Biochemist: The target is a tetratricopeptide repeat protein from Bradyrhizobium: MAAHEYLMGRAAETEGHILEALRLSPRDIVAHVWMHYVGAAKMLLGADAEAAGWLRRSIEANRNFSLAHFWLASALGLLGALDEARTAAKAGLALDPDFTIRRVRSTRRGNHPKVLAGRARLCEGLRMAGVPEG

The starting design is a 91-residue minibinder: MSIEDRILDLFERLIDVVETDDDEEFERIYDELDRLVDEFFDEARRRSGDKLFVDAGKKLVKLAMRLGRDFGERGAFEAARNVFIVPVLSQ

The two are predicted to dock like this:
Amino acid sequence: MAAHEYLMGRAAETEGHILEALRLSPRDIVAHVWMHYVGAAKMLLGADAEAAGWLRRSIEANRNFSLAHFWLASALGLLGALDEARTAAKAGLALDPDFTIRRVRSTRRGNHPKVLAGRARLCEGLRMAGVPEG
Amino acid sequence: MSIEDRILDLFERLIDVVETDDDEEFERIYDELDRLVDEFFDEARRRSGDKLFVDAGKKLVKLAMRLGRDFGERGAFEAARNVFIVPVLSQ
Repeated sequence: MAAHEYLMGRAAETEGHILEALRLSPRDIVAHVWMHYVGAAKMLLGADAEAAGWLRRSIEANRNFSLAHFWLASALGLLGALDEARTAAKAGLALDPDFTIRRVRSTRRGNHPKVLAGRARLCEGLRMAGVPEG
Repeated sequence: MSIEDRILDLFERLIDVVETDDDEEFERIYDELDRLVDEFFDEARRRSGDKLFVDAGKKLVKLAMRLGRDFGERGAFEAARNVFIVPVLSQ
């Protein structure tokens, strides 16, 4: 499989070879990305427990995808599982130390009322998880 | 020259501006990229023997772009760029 070949080809791989591997098996290589986005969509709908499940699956598929850790931290915070939320936030910050709630809140895009409400919920969960305000 | 190259260039430029306060530049780049992504997938769909993969690829790219826009997720645009380059689209 092209994803397997990429992992075996390590530091010598060219960008073109990596792109070709993704072309042959896009779902296998990026499965964690779409699991994350399903989880993020569930959070927009207020289904935080279901979102947490998808976000854990995303992390299981790629522990180095920092966004999944932060979205999981927010979902767990909103669910009241604060110790788990703080653990997830710390994992995210280990991968992206510059991440802050302000970065999420400061975007001026997405003016649909449900998106604005979802952003506010996401930020509140991040605060409960201990992510820096910025 | 190619539409693919132009789309990749716009993703790079969008990633560079996503964390700035330059909303006008962001929206200009985002709108052009969104239009070119539609054009690319329309052509890919017409040429592909596997329309299901092309349709799924478009949905994933659009979802990632939307989350990047709505939540300021720089990594979402990076992910969309990477998936867009992989041509389940050229099957």

What is the site like?

Structural biologist: Target helices present nonpolar and aromatic residues, including V30, V33, W34, Y37, L67 and W71, while loops add F65, acidic D96 and basic R108 and R109. Every structure and binding outcome here is a computed prediction, with nothing measured experimentally.

Biochemist: Each step alters the template, the best design so far. What does A76Y do in binder helix 4?

Structural biologist: It is predicted to be damaging. Neither the starting design nor this variant can be placed reliably on the target, so contacts offer no explanation.

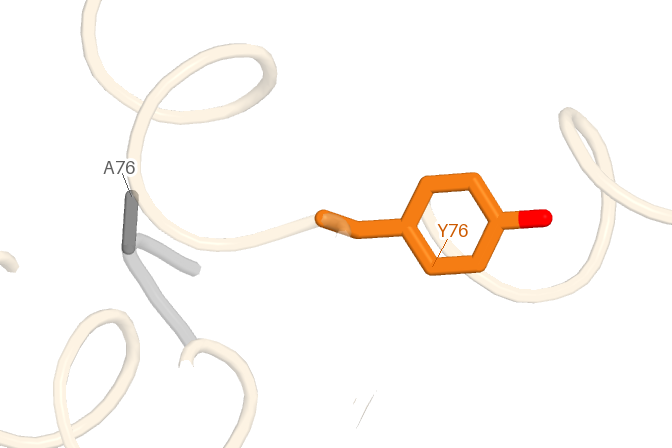
A76Y, with the old side chain gray and the new orange; target residues, otherwise blue, are too distant to appear. Each close-up shows one of several predicted models, with close polar atoms joined by dashes; the discussion ignores those that don't recur across predictions.

Biochemist: And A56F, in helix 3?

Structural biologist: That too is predicted to be damaging. Phenylalanine adds nonpolar surface, but the binder's placement stays uncertain.

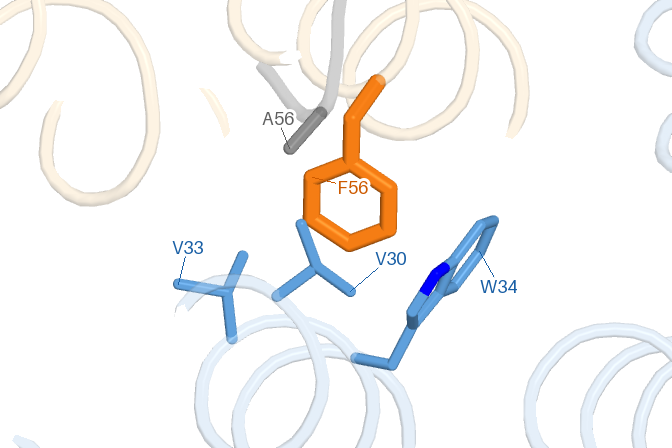
A56F with target V30, V33 and W34.

Biochemist: What about L63Y in helix 3, G72Q and E73M in the following loop, and V86M in helix 4?

Structural biologist: The combination is predicted to be damaging. There is still no dependable interface to interpret, and the starting design remains the template.

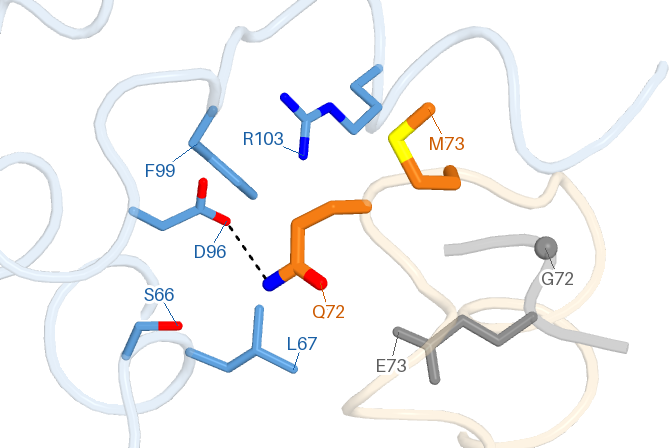
E73M and G72Q with target L67, D96, F99 and R103.

Biochemist: Suppose A56F comes with G57M and K59F in helix 3, plus G75Q in helix 4?

Structural biologist: This step is predicted to be advantageous and becomes the template. A credible pose emerges: binder F56 rests against target A21 and W34, and binder Q75 lies on target L67 while hydrogen-bonding to D96. Binder M57 grazes target V30, and F59 finds no consistent partner. A56F was unfavorable alone, so its companions appear to matter, though none can be singled out.

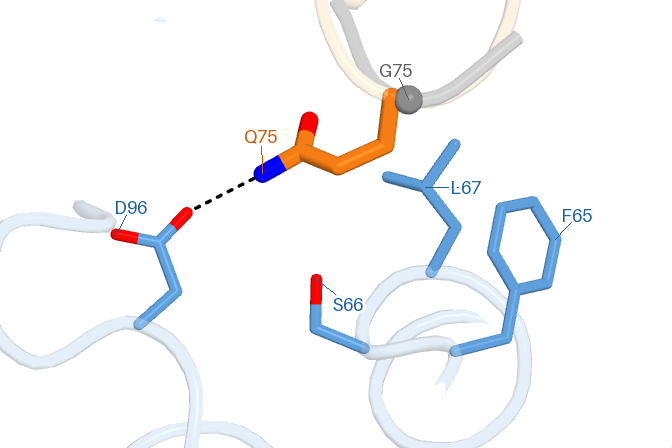
G75Q with target F65, S66, L67 and D96.

Biochemist: How do F26H in helix 2, F56M, R74A and Q75V fare?

Structural biologist: They are predicted to be severely damaging, and the pose becomes unreliable. In the template, F26 lies against target R109 and R74 skims target D96. Losing the binder's F56 ring or Q75 amide could matter, but the effects are inseparable.

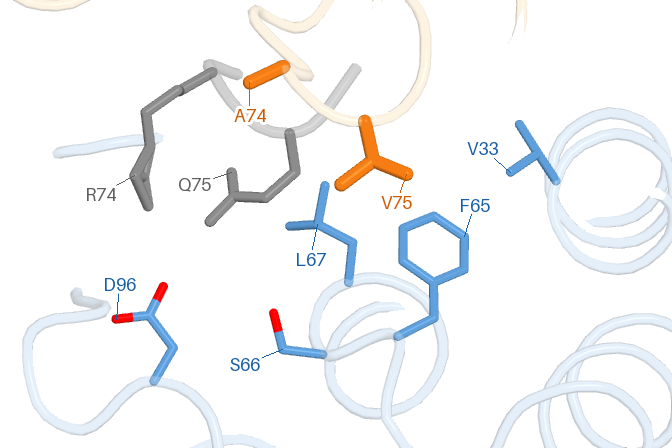
Q75V and R74A with target F65, L67 and D96.

Biochemist: What about A76I alone?

Structural biologist: It is predicted to be highly damaging. Binder A76 lightly touches target Y37 and L67; with isoleucine, no trustworthy pose remains. Branching close to the backbone may fit poorly here.

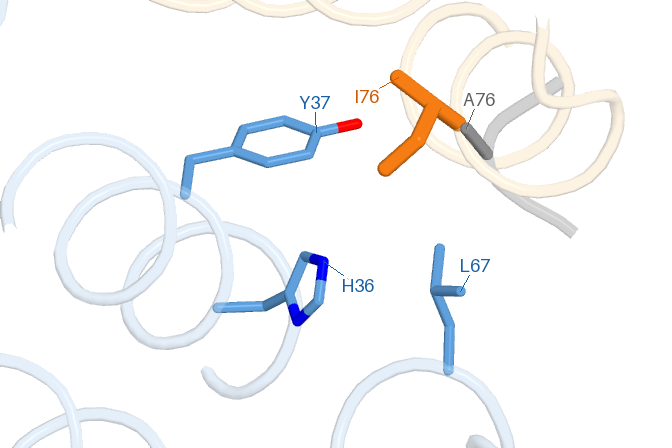
A76I with target H36, Y37 and L67.

Biochemist: And F71L, at the end of helix 3?

Structural biologist: The substitution is predicted to be damaging. Binder F71 nestles among target L44, W71, R119 and L122, whereas the leucine variant has no reliable placement. That pocket probably suits a broad, flat ring better than a smaller aliphatic group.

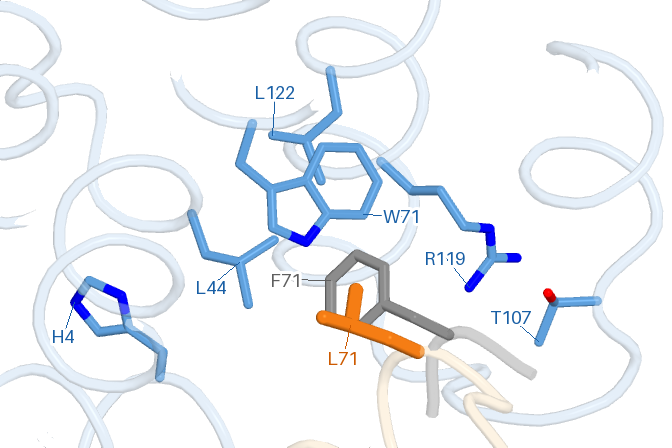
F71L with target L44, W71, R119 and L122.

Biochemist: What happens with D50N in a loop, R69E in helix 3, and A76Y?

Structural biologist: Together they are predicted to be advantageous, and all enter the template. Where alanine hardly reached the target, Y76 hydrogen-bonds to target H36 and W71 and packs against H36, F65 and L67. Binder position 50 stays without a steady contact, and 69 remains peripheral, near target R109.

The pose shifts: binder E73 gives up its hydrogen bond to target W71 and replaces binder E19 as the salt-bridge partner of target R103. Binder Q75 switches its hydrogen bond from target D96 to S66. Tyrosine plausibly contributes, but it was unfavorable in the starting design, so its value seems to depend on context.

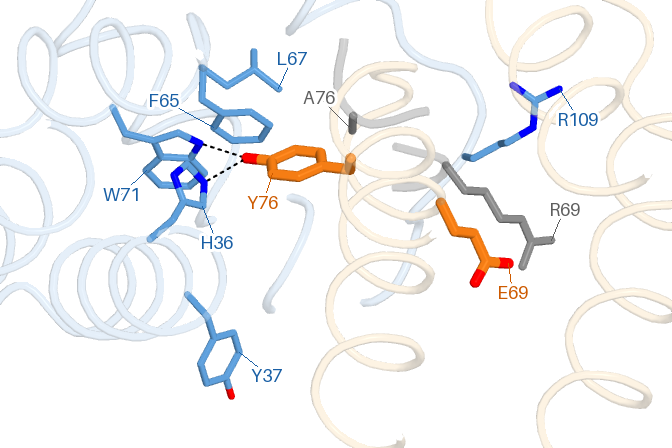
A76Y and R69E with target H36, F65, L67, W71 and R109.

Biochemist: How about F53L, in helix 3?

Structural biologist: That is predicted to be damaging. Binder F53 has no regular target partner, and leucine only brushes target S25. Yet the pose moves and binder V83 leaves target V33, so the ring may support the interface indirectly.

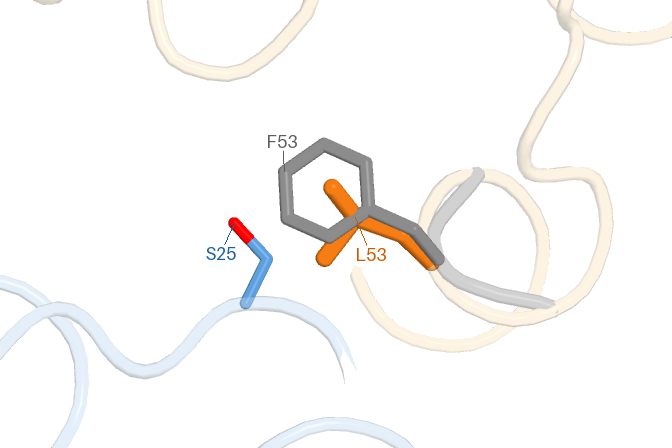
F53L with target S25.

Biochemist: And L63G, in the same helix?

Structural biologist: It is predicted to be strongly advantageous and is carried forward. Leucine presses against target Y37, which glycine scarcely touches. The binder resettles, bringing its F59 onto Y37 while its L60 leaves target V30. Glycine usually costs helix stability, but removing bulk here may let the two surfaces fit better.

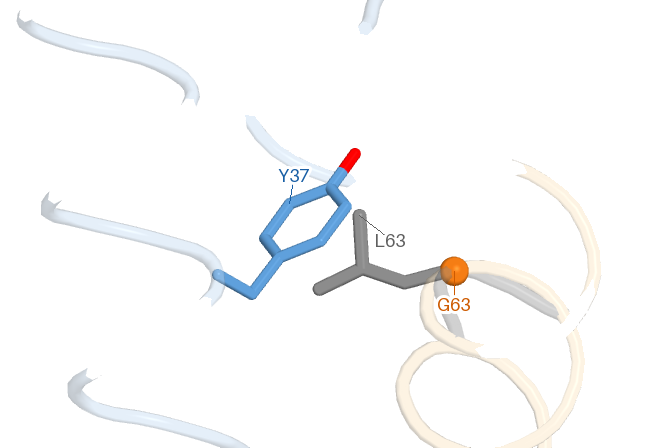
L63G with target Y37.

Biochemist: What do F26Y, F53L and Q75W do?

Structural biologist: They are predicted to be very damaging. Binder Y26 still meets target R109, and position 53 remains unengaged. Tryptophan keeps glutamine's packing on target F65 and L67 but loses the S66 hydrogen bond. In the shifted pose, binder Y76 and A79 leave target F65; new backbone hydrogen bonds to target R108 and Y37 apparently cannot compensate.

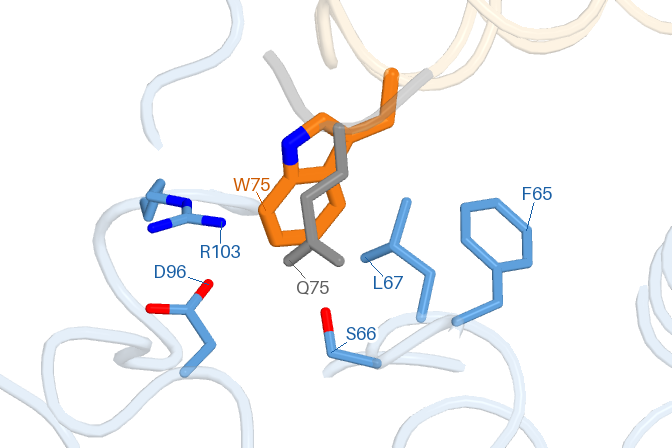
Q75W with target F65, S66 and L67.

Biochemist: What about L52A, in helix 3, with Y76D?

Structural biologist: The pair is predicted to be severely damaging, leaving no dependable pose. Binder L52 only skims target H17, so I suspect Y76D more: a short, charged aspartate is unlikely to reproduce tyrosine's ring packing and its bonds to target H36 and W71.

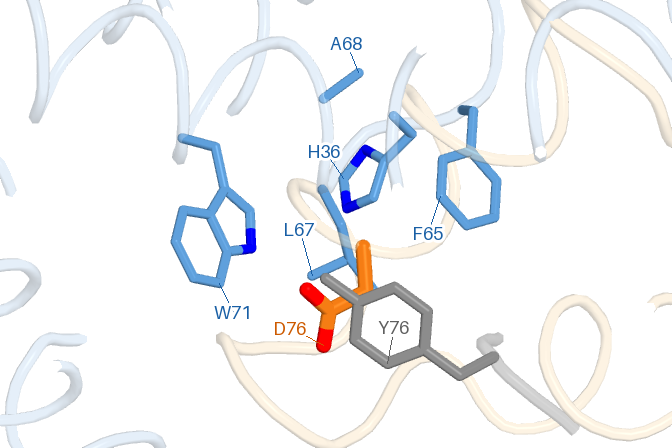
Y76D with target H36, F65, L67 and W71.

Biochemist: And the binder substitutions N50T, L67I and E73H?

Structural biologist: This set is predicted to be highly damaging. Position 50 still lacks a partner. In helix 3, isoleucine keeps leucine's contact with target Y37 and adds A3 and L7. Histidine retains target L67 and reaches F99, but forfeits glutamate's salt bridge to R103. As the pose moves, binder V18 also loses its backbone hydrogen bond to target R109. The polar losses may outweigh the extra packing.

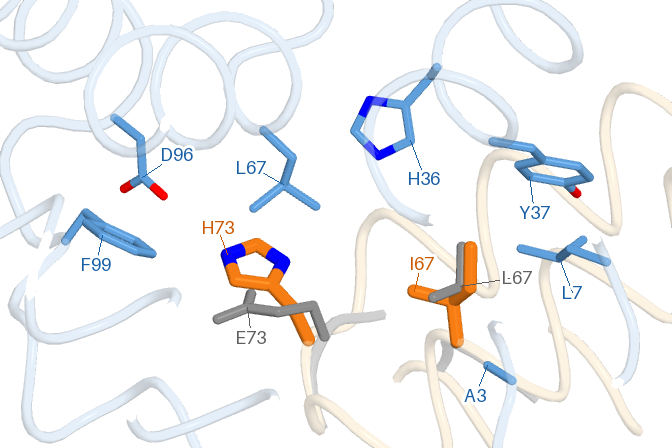
Binder E73H and L67I with target A3, L7, Y37, L67 and F99.

Biochemist: What if loop substitutions D21I and D22S accompany Q75Y?

Structural biologist: They are predicted to be strongly damaging. Binder D21 loses its salt bridge and backbone hydrogen bond to target R108; isoleucine makes a backbone bond to R109 instead. Position 22 stays marginal. Binder Y75 retains packing on target F65 and L67 but bonds to D96 rather than S66. Either the lost charge pairing or the bulkier ring could be responsible.

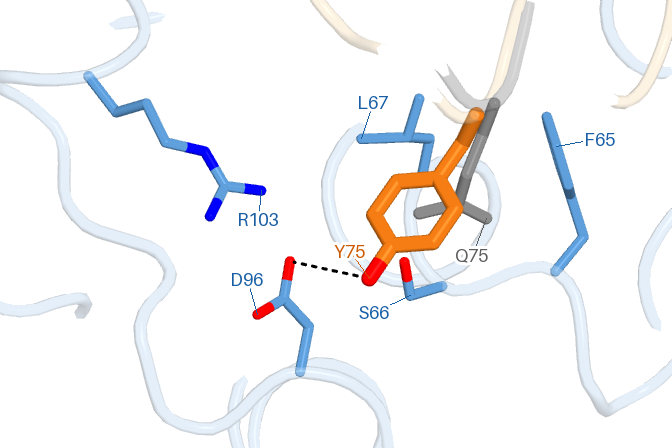
Q75Y with target F65, S66, L67 and D96.

Biochemist: How do F59L and V86G fare?

Structural biologist: That step is predicted to be very damaging. Binder position 59 keeps target L7 but exchanges Y37 for Y6 and R10, while glycine gives up valine's contact with target V30. Binder L60 picks up V30 and Y37, yet binder A79 and V83 lose target F65 and V33, suggesting that helix 4 sits less snugly.

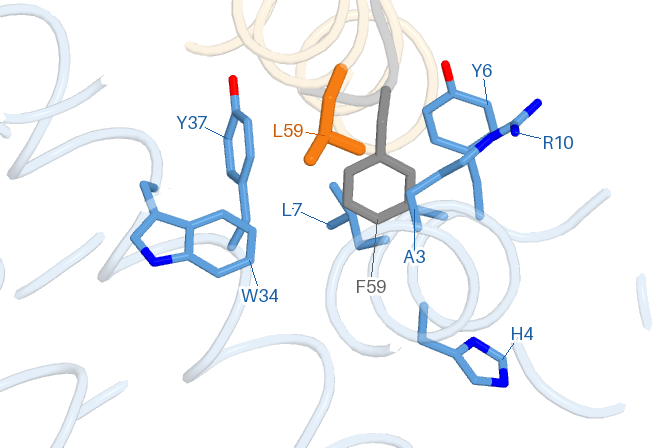
F59L with target Y6, L7, R10 and Y37.

Biochemist: And D70Q, in helix 3?

Structural biologist: It is predicted to be damaging. Glutamine keeps the contact with target V115 and the backbone hydrogen bond to R119 but loses G110, although binder Q75 gains a bond to the target's S66 backbone. A short, acidic side chain may better suit this arginine-rich region.

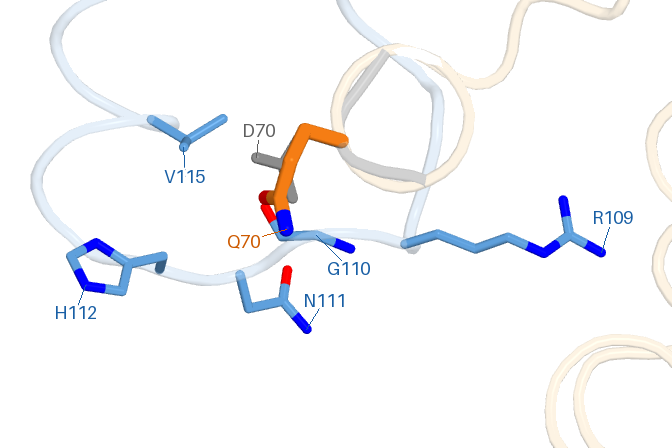
D70Q with target R109, G110 and V115.

Biochemist: What about A64T and E69K, also in helix 3?

Structural biologist: The pair is predicted to be advantageous and joins the template. Threonine packs against target V33, which alanine only grazed, perhaps filling a small gap. Lysine, like glutamate, just brushes target R109 and G110, now adding T107. Those contacts don't explain a benefit from reversing the charge, and neither substitution is isolated.

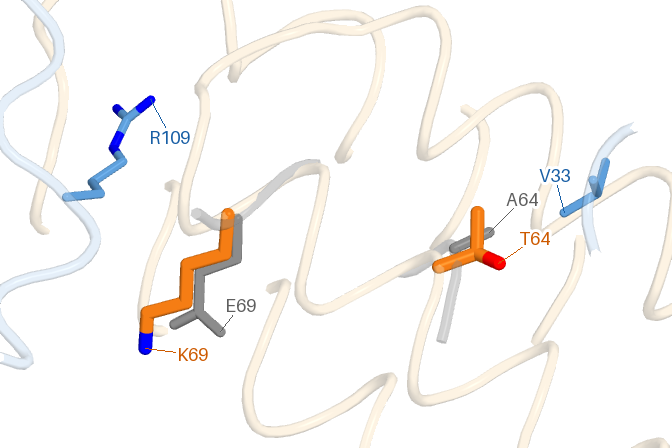
E69K and A64T with target V33 and R109.

Biochemist: What does D22H do?

Structural biologist: It is predicted to be tolerated, with essentially no change, so the template stays. Either residue makes only glancing contact with target R109. Binder L67 gains target A40 while binder D21 loses its salt bridge to target R108, possibly an even trade.

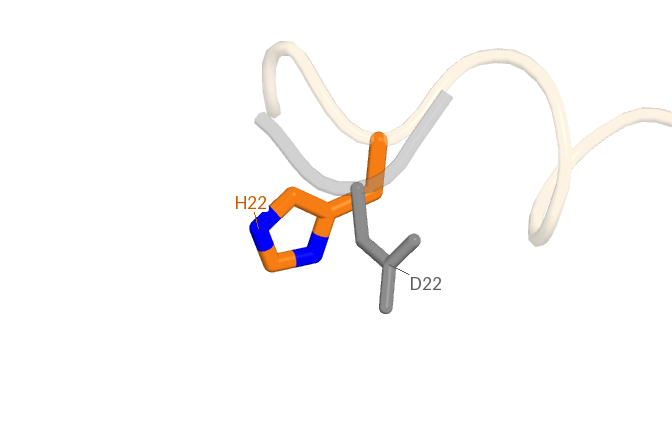
D22H, with no target residue near enough to draw.

Biochemist: And L52Y, F56L, F59Q and D70P, along helix 3?

Structural biologist: Together they are predicted to be severely damaging. Binder position 56 leaves target I18, V30 and W34 for H17 and A21, and binder M57 loses V30. Glutamine trades the ring's contact with target Y37 for a hydrogen bond to R10, while tyrosine hardly reaches target H17. Proline retains target V115 and R119 but loses G110, and may strain the helix. Binder E73 also approaches the like-charged target D96. Lost aromatic packing is one likely cause among several.

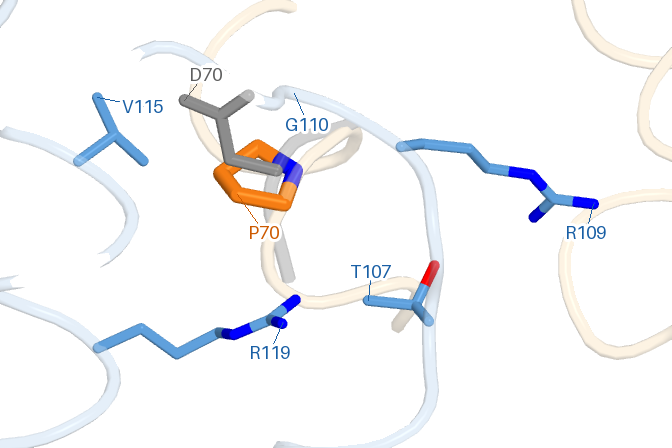
D70P with target G110, V115 and R119.

Biochemist: Which design is best overall?

Structural biologist: The template carrying D50N, A56F, G57M, K59F, L63G, A64T, R69K, G75Q and A76Y. Relative to the start, that set is predicted to be strongly advantageous, with a confidently modelled interface: MSIEDRILDLFERLIDVVETDDDEEFERIYDELDRLVDEFFDEARRRSGNKLFVDFMKFLVKGTMRLGKDFGERQYFEAARNVFIVPVLSQ

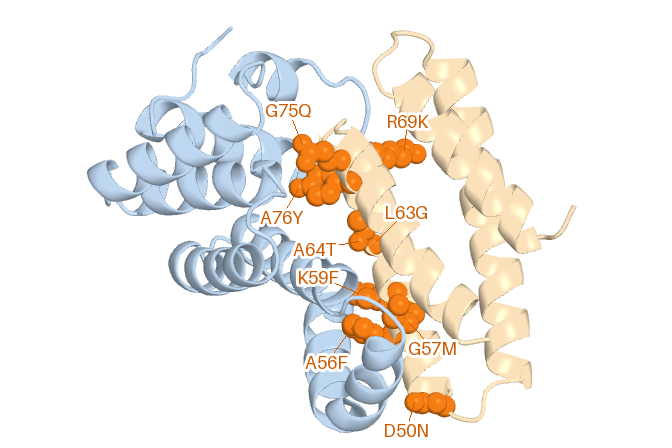
The final complex, with the target pale blue, the binder pale orange and side chains that differ from the start as orange spheres.

Biochemist: So what does this target want from a binder?

Structural biologist: The predictions favor a nonpolar face edged with polar partners. On binder helix 3, that means aromatic F56 against target I18, V30 and W34, F59 against target Y37, and F71 in the pocket by target W71 and L122, with minimal bulk at 63 and a modest side chain at 64. On helix 4, they favor Y76 and Q75, which combine packing around target F65 and L67 with hydrogen bonds, supported by small nonpolar A79 and V83. Acidic binder residues suit the rim: D21 and D23 by target R108 and R109, E73 at target R103, and short D70 beside target G110.

The predictions disfavor shrinking the binder's aromatics, even F53 outside the interface, as well as isoleucine or aspartate at 76, large rings at 75, and removing the acids at 21 or 73. Many of these preferences come from combined substitutions, so the clearest evidence concerns positions 53, 63, 70, 71 and 76.